Redesigning a Two-Helix Minibinder Against a Bacterial PAS Domain S-box Protein

The target is a PAS domain S-box protein from Bacteria; PAS domains are widespread sensory modules. The binder is a 65-residue minibinder.

Target sequence: MKGVIKNIDELFKLIVESSYDGIYVTDGNANTIFLNQSYENITGINKKDLIGKNMKTLVKNGVFNESSSLVAIKERKKVTINQKLKSGKNILVTGTPVFDENNNIIYVVTNVRDMKELEKLEKELFEAKELTEKYKKEIEKIKRDIYNENFITSNIKMEKYYN
Starting binder sequence: MSEIERLKARLLAVFERNREAINERAETPSSSPRYQELDREIQRLFAEAERLYNELVEAMRREEQ

Predicted structure:
């Protein structure tokens, strides 16, 4: 390794913080070294076409119209761009450079947000909370019905004894 | 060292080895047997990184609970 990562926790925060995001990692020369399954799902690009490829080559060949990794390397800061895929799909990606102790860029992490999946999960969470409250109310009703049944039974026994 | 810290260290080591293999391949003639060896190694390292990433994500989810 040519350098020690300046903040290892930052690298892993970027890579795993949002497991629903598409993750794409290059080295400091924009060579593709890792991407997760969510990236393939969101973009529709097969990882075999990306593994070990340089982003300059991928842009030249029309896989992307622009690379967040190349922009982040040039600007030396976090960047957000609209990336047009070969399929014609537009995605919004954020590239974040990771620096070693000598301020050299050793990785660039690109996050792709899946807004449809986030909205779907938020809807499912809302529906699950609604269902949970419904069941809580049904349980409390059942408890009240049991209590009232026991109270009626006790009154029948007392009436028997006093009559 | 925690399981999560071990997984992080292993994933980072795989990233480094992958970087080295890609850089060597760039300096290797595409017609040579070494080029094909490096292609296979890069694919193996990528698959290893995927496995470690998935284990790391799962381990962090378990600890959060």
């Amino acid at each position: 390794m040519k350098g020690v990562i300046k903040n290892i926790d930052e690298l892993f925060k970027l890579i795993v913080e949002s497991s629903y995001d598409g993750i794409y990692v290059t080295d400091g020369n924009a060579n593709t070294i890792f991407l997760n399954q969510s990236y393939e799902n969101i973009t529709g690009i097969n990882k075999k076409d990306l593994i070990g490829k340089n982003m300059k080559t991928l842009v030249k060949n029309g896989v992307f119209n622009e690379s967040s990794s190349l922009v982040a390397i040039k600007e030396r800061k976090k960047v957000t761009i609209n990336q047009k895929l070969k399929s014609g799909k537009n995605i919004l990606v954020t590239g974040t450079p990771v620096f070693d102790e000598n301020n050299n860029i050793i990785y660039v992490v690109t996050n792709v947000r899946d807004m449809k999946e986030l909205e779907k999960l938020e809807k499912e969470l809302f529906e699950a909370k609604e269902l949970t409250e419904k069941y809580k109310k049904e349980i409390e009703k059942i408890k009240r019905d049991i209590y009232n049944e026991n109270f009626i039974t006790s009154n029948i026994k007392m009436e028997k004894y006093y009559n | 060292m925690s399981e999560i810290e071990r997984l992080k260290a292993r994933l980072l080591a795989v990233f480094e080895r992958n970087r080295e293999a890609i850089n060597e391949r760039a300096e290797t003639p595409s017609s040579s047997p070494r080029y094909q060896e490096l292609d296979r190694e890069i694919q193996r390292l990528f698959a290893e990184a995927e496995r470690l990433y998935n284990e790391l994500v799962e381990a962090m989810r378990r600890e959060e609970q």

The target site is mostly oily. Ile8, Leu11, Phe12, Ile15 and Val16 line it from helices, Ile33, Phe34, Leu35 and Tyr107 from strands, and Ile51 and Gly52 from a loop. Polar groups sit around these: Asp27, Asn31, Asn36, Glu40, Lys47 and Ser19. The binder meets this surface with two helices. In the starting model, its Leu11, Leu12 and Phe15 on helix 1 and Phe46, Tyr53 and Leu56 on helix 2 cover the oily part, while Arg25, Glu50 and Arg61 make polar contacts around it.

All structures and outcomes here are computed, not measured: each effect was judged from a modelled complex and how its interface scored. Whether any of these proteins binds is unknown. Each mutant was built on the working design, meaning the best one so far.

1. The first mutant, R19Q + I42K, changed an arginine on helix 1 to glutamine and an isoleucine on helix 2 to lysine. It showed much poorer predicted binding, so the starting design remained the working design. Arg19 had rested against the target's Asp27, and Ile42 had only brushed Ile51 and Gly52. The mutant gave no reliable model, so its new contacts are unknown. One possible reason is that Lys42 put a charge beside oily Ile51, but the pair cannot be separated.

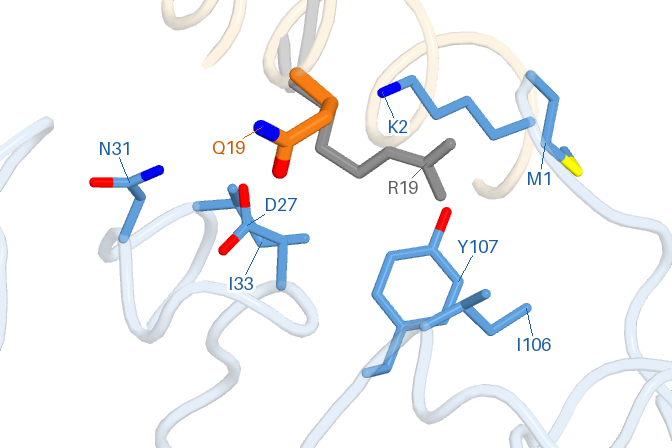
Close-up of R19Q laid onto the earlier design's pose, with the old side chain in gray, the new one in orange and target residues, including Asp27, Ile106 and Tyr107, in blue. Dashes in these pictures mark polar contacts in a single prediction; the text goes by what most predictions agree on, which may be fewer bonds.

2. Next came E16F + L56R, placing phenylalanine on helix 1 and arginine on helix 2. Dropped: it was predicted to bind the target far worse. Glu16 had made only glancing contact with the target's Met1 and Tyr107, whereas Leu56 had been packed against Phe12 and Val16. Again no dependable pose emerged. Arginine's charge probably suits that oily pocket poorly, though Phe16 may share the blame.

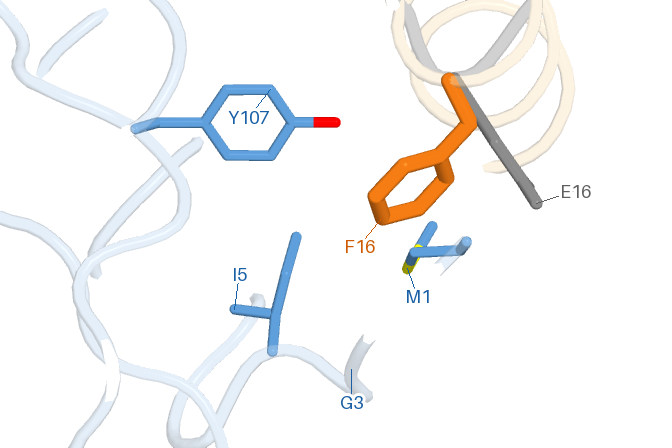
Close-up of E16F laid onto the earlier design's pose, with target residues Met1, Gly3, Ile5 and Tyr107.

3. Y53M was a single swap in the middle of helix 2. The modelled complex suggested that, versus the working design, it greatly loosened binding to the target. Tyr53 had hydrogen-bonded to the backbone of Ile15 and to Asn36, while packing on Ile15, Phe34 and Asn36. Met53 kept only the packing on Ile15 and Phe34. Methionine is oily but cannot replace tyrosine's hydroxyl, which likely contributed to the loss.

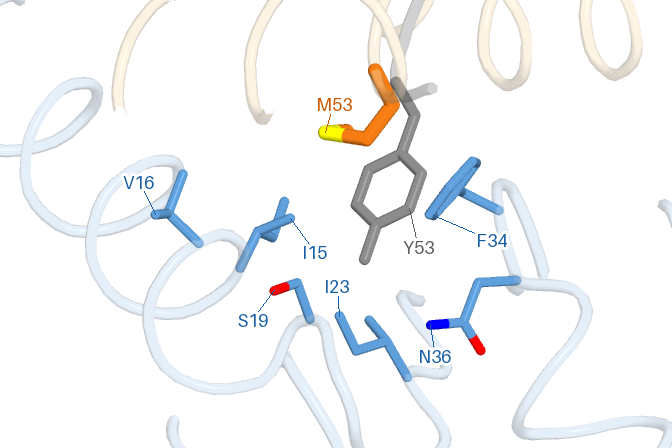
Close-up of Y53M, with target residues Ile15, Phe34 and Asn36 among those drawn.

4. E16Q + F46H paired a glutamine on helix 1 with a histidine on helix 2. In modelling of the complex, this mutant bound more favorably than the working design, and both swaps were carried forward. Gln16 still only grazed Tyr107. Phe46 had packed on Ile33, Phe34, Leu35 and Ile51; His46 gave up Ile33 but gained a hydrogen bond to the backbone of Leu35. A ring that is both flat and polar plausibly suits this spot, but the gain belongs to the pair.

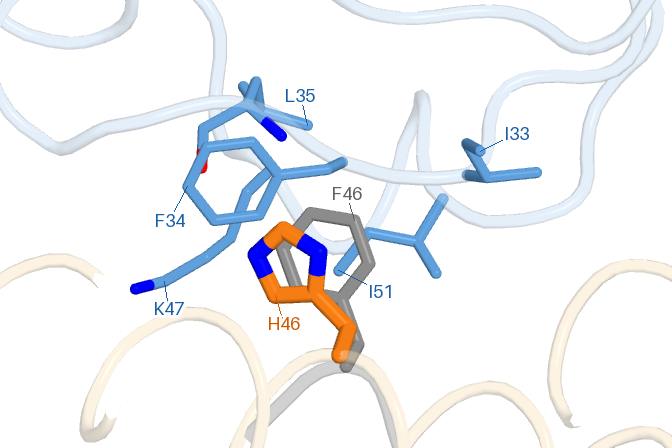
Close-up of F46H, with target residues Ile33, Phe34, Leu35, Lys47 and Ile51.

5. R19S returned to position 19 on helix 1, this time with serine. Against the target, the mutant was predicted to perform better than the working design, and it took that role. The long arginine had lain against Asp27, Ile106 and Tyr107. Ser19 touched only Asp27, but hydrogen-bonded to it, and nearby Asn23 gained a hydrogen bond to the same aspartate. A short polar side chain may simply fit better here, although the contacts do not fully explain the gain.

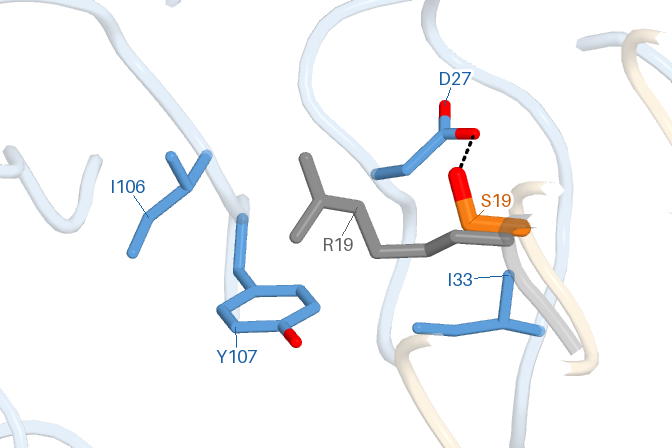
Close-up of R19S, with target residues Asp27, Ile33, Ile106 and Tyr107.

6. Q43V + E50A altered two helix 2 positions. The mutant showed much poorer predicted binding, and the working design stood. Gln43 had made slight contact with Ile51. Glu50 had formed a salt bridge with the target's Lys47, despite having the like-charged Glu40 close by. No trustworthy pose was obtained. Alanine cannot form a salt bridge, which is a likely part of the cost, but Val43 was not tested separately.

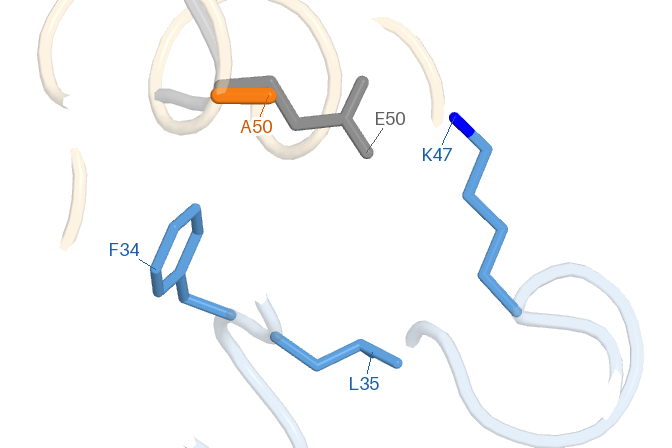
Close-up of E50A laid onto the earlier design's pose, with target residues Phe34, Leu35 and Lys47.

7. H46F put phenylalanine back at position 46 while keeping Gln16 and Ser19. No gain, no loss: predicted binding was about the same, and His46 stayed. Phe46 lost the hydrogen bond to the Leu35 backbone but spread over Thr32, Ile33, Phe34, Leu35 and Ile51. Wider oily contact probably made up for the lost polar one. In this setting, at least, histidine offered no clear advantage.

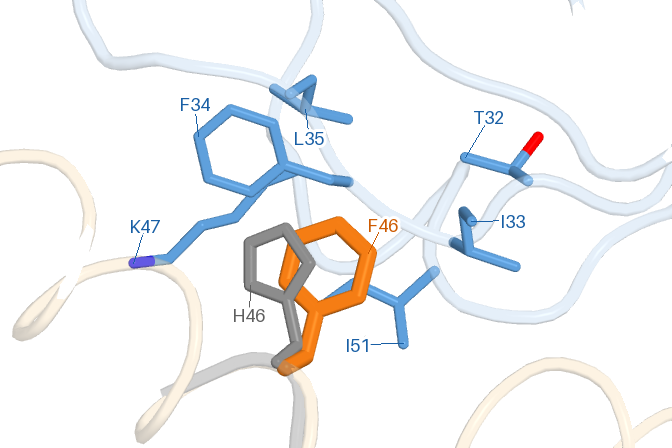
Close-up of H46F, with target residues Thr32, Ile33, Phe34, Leu35, Lys47 and Ile51.

8. E64Y changed the second-to-last residue of the binder, at the far end of helix 2. The modelled complex suggested that, versus the working design, the swap did not change binding to the target. Neither Glu64 nor Tyr64 held a lasting contact with it. A side chain that does not engage the target has little to lose or gain, so the working design was unchanged.

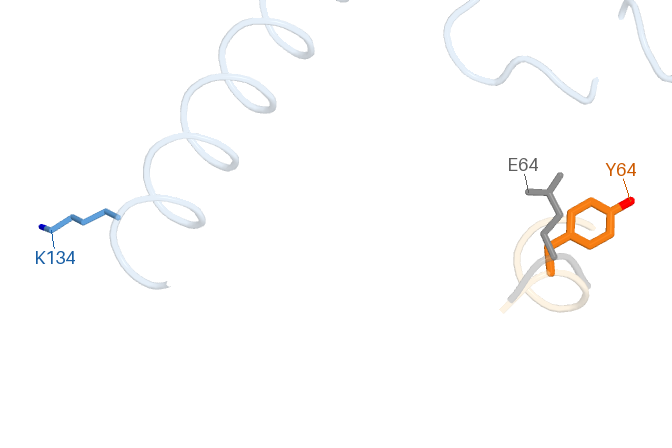
Close-up of E64Y, with target residue Lys134.

9. L11F + E50W introduced an aromatic residue on each helix. In modelling of the complex, the mutant bound less favorably than the working design, and it was set aside. Phe11 kept Leu11's contact with the target's Phe12 and added Ile15. Trp50 gave up the salt bridge with Lys47, packing instead on Phe34, Asn36 and Gln37 and hydrogen-bonding to the Leu35 backbone. The lost charge pairing may outweigh those new contacts, but the two swaps were not separated.

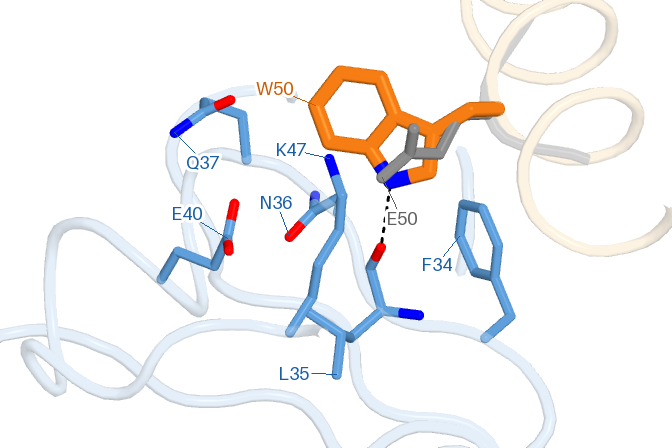
Close-up of E50W, with target residues Phe34, Leu35, Asn36, Gln37, Glu40 and Lys47.

10. K8S + V57E put serine near the start of helix 1 and glutamate on helix 2. Against the target, the mutant was predicted to perform far worse than the working design, which was kept. Lys8 had packed on Phe12, which Ser8 only skimmed. Val57 had lightly touched Val16, while Glu57 lay near Ser19, and Leu56 lost its contact with Val16. A negative charge beside an oily patch is a plausible culprit, though the shortened residue 8 could also matter.

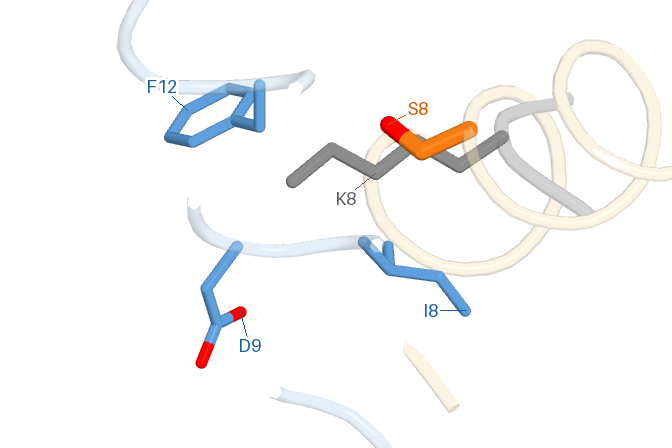
Close-up of K8S, with target residues Ile8, Asp9 and Phe12.

11. L12A trimmed a leucine on helix 1 to alanine. The mutant showed essentially unchanged predicted binding, so Leu12 was retained. Leu12 had packed on the target's Ile8, Leu11 and Phe12; Ala12 reached only Phe12. Surrounding oily contacts may have covered for the smaller side chain. The model also lost Tyr53's hydrogen bond to the Ile15 backbone, without a visible penalty.

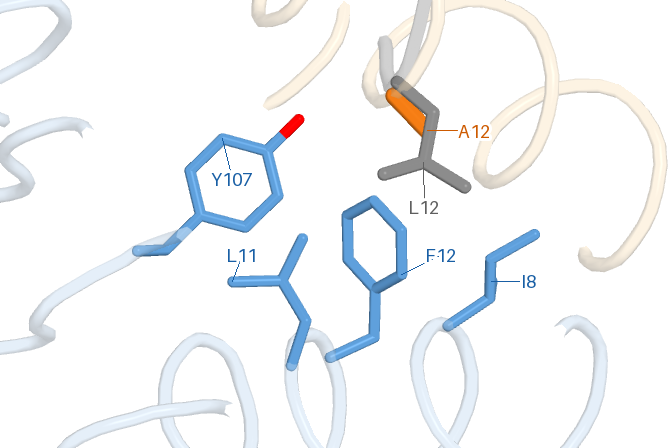
Close-up of L12A, with target residues Ile8, Leu11, Phe12 and Tyr107.

12. K8Q tested glutamine at position 8 on its own. No gain, no loss: the mutant was predicted to bind about as well as the working design, which did not change. Both Lys8 and Gln8 packed on the target's Phe12. The lysine's positive charge therefore seems unnecessary, perhaps because the rest of the side chain makes the contact.

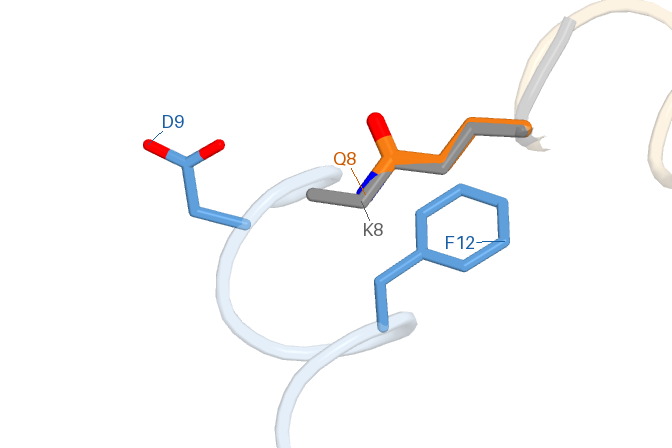
Close-up of K8Q, with target residues Asp9 and Phe12.

13. K8H + Y53G combined a histidine on helix 1 with a glycine on helix 2. The modelled complex suggested that, versus the working design, the pair greatly loosened binding to the target, and neither swap was kept. Lys8 had packed on Phe12; Tyr53 had packed on Phe34 and Asn36 and hydrogen-bonded to Asn36 and the Ile15 backbone. The new pose was not dependable. Glycine has no side chain to make any of Tyr53's contacts, a likely reason for much of the loss, though His8 came with it.

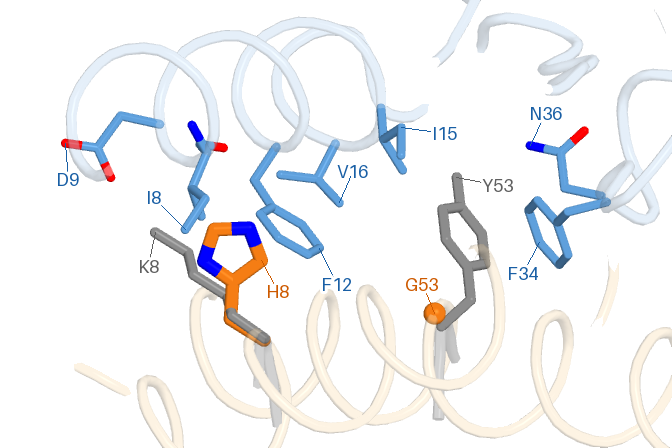
Close-up of Y53G and K8H laid onto the earlier design's pose, with target residues Phe12, Ile15, Phe34 and Asn36 among those drawn.

14. R25S + Y53V changed the end of the helix 1 contact surface and the center of helix 2. In modelling of the complex, the mutant bound less favorably than the working design, which stayed in place. Arg25 had hydrogen-bonded to the backbone of Gly52, and Ser25 found no lasting contact. Val53 packed on Ile15 and Phe34 but lost both of tyrosine's hydrogen bonds and its contact with Asn36. Both swaps removed polar contacts, so either or both may be responsible.

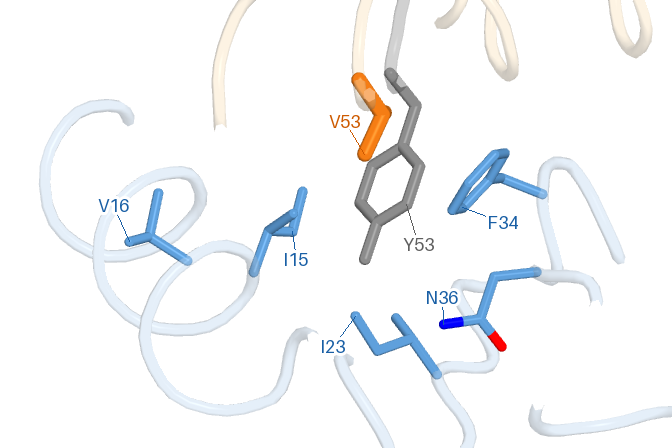
Close-up of Y53V, with target residues Ile15, Val16, Ile23, Phe34 and Asn36.

15. R25T + L56F set threonine on helix 1 and phenylalanine on helix 2. Against the target, the mutant was predicted to perform worse than the working design, and it was not adopted. Thr25, like serine before it, lost the link to Gly52. Phe56 held Phe12 and Val16 and added Ile15, yet the binder's Phe15 lost its own contacts with Ile15 and Val25. The larger ring may have crowded its neighbors, but the loss of Arg25 is an equally open explanation.

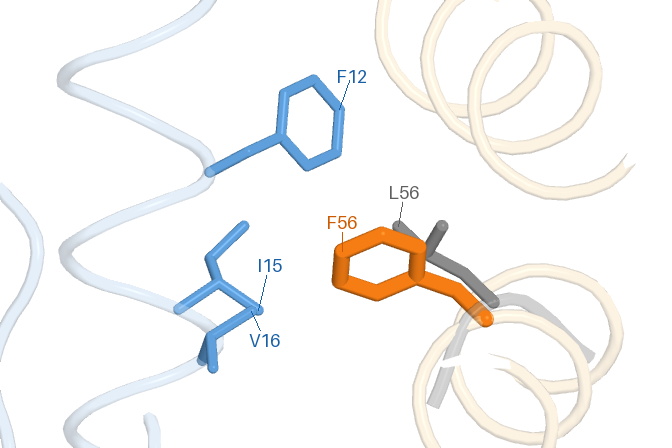
Close-up of L56F, with target residues Phe12, Ile15 and Val16.

16. R61N shortened an arginine near the end of helix 2. The mutant showed about the same predicted binding, so Arg61 remained. Arg61 had hydrogen-bonded to the target's Ser19, while Asn61 made no steady contact. That single polar link, at the edge of the site, appears to contribute little.

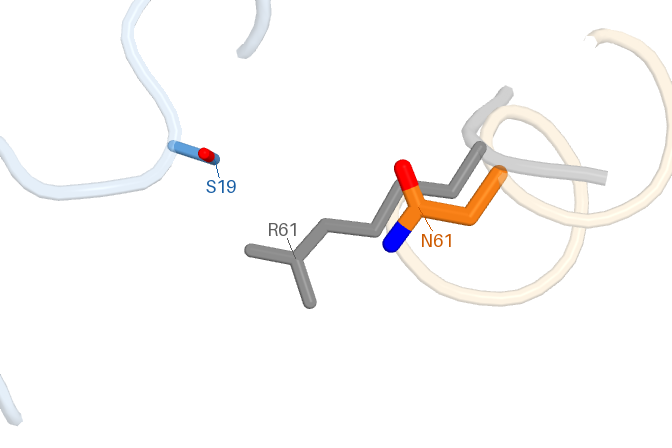
Close-up of R61N, with target residue Ser19.

The overall best was the mutant from trial 5: the starting design plus E16Q, F46H and R19S. It was predicted to bind better than the start.

Final binder sequence: MSEIERLKARLLAVFQRNSEAINERAETPSSSPRYQELDREIQRLHAEAERLYNELVEAMRREEQ

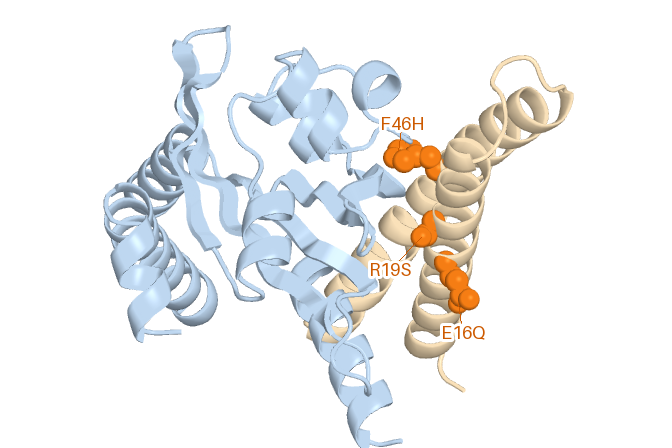
The whole final complex, with the target in pale blue, the binder in pale orange and the side chains that differ from the start as orange spheres.

What does this target want from a binder? The predictions favor an oily core with selected polar contacts around it. On helix 1, Leu11 and Phe15 cover Phe12, Ile15 and Ile33 in the final model, though Phe15 was never varied and Leu11 changed only alongside Glu50. On helix 2, Tyr53 is the clearest anchor. Methionine alone was much worse, and glycine and valine also lost, each with a partner swap. This position seems to need both an oily surface and a polar tip. Its hydrogen bond to Ile15 alone is not decisive, since several neutral mutants lacked it.

Position 46 wants a flat aromatic ring, and histidine and phenylalanine came out level when compared directly. Position 19 favors small, polar serine facing Asp27; glutamine failed there, but only together with I42K. An acid at position 50, opposite Lys47, and arginine at position 25, near Gly52, both look worth keeping. Their replacements always lost, but never in isolation.

The main thing to avoid is charge pushed toward oily surface: lysine at 42, arginine at 56 and glutamate at 57 all appeared in much weaker mutants, each with another swap. Extra aromatic bulk at 11 or 56 did not pay off in the pairs tried. Positions 8, 12, 61 and 64 look more forgiving, with K8Q, L12A, R61N and E64Y all close to neutral, which leaves room there for changes made for other reasons.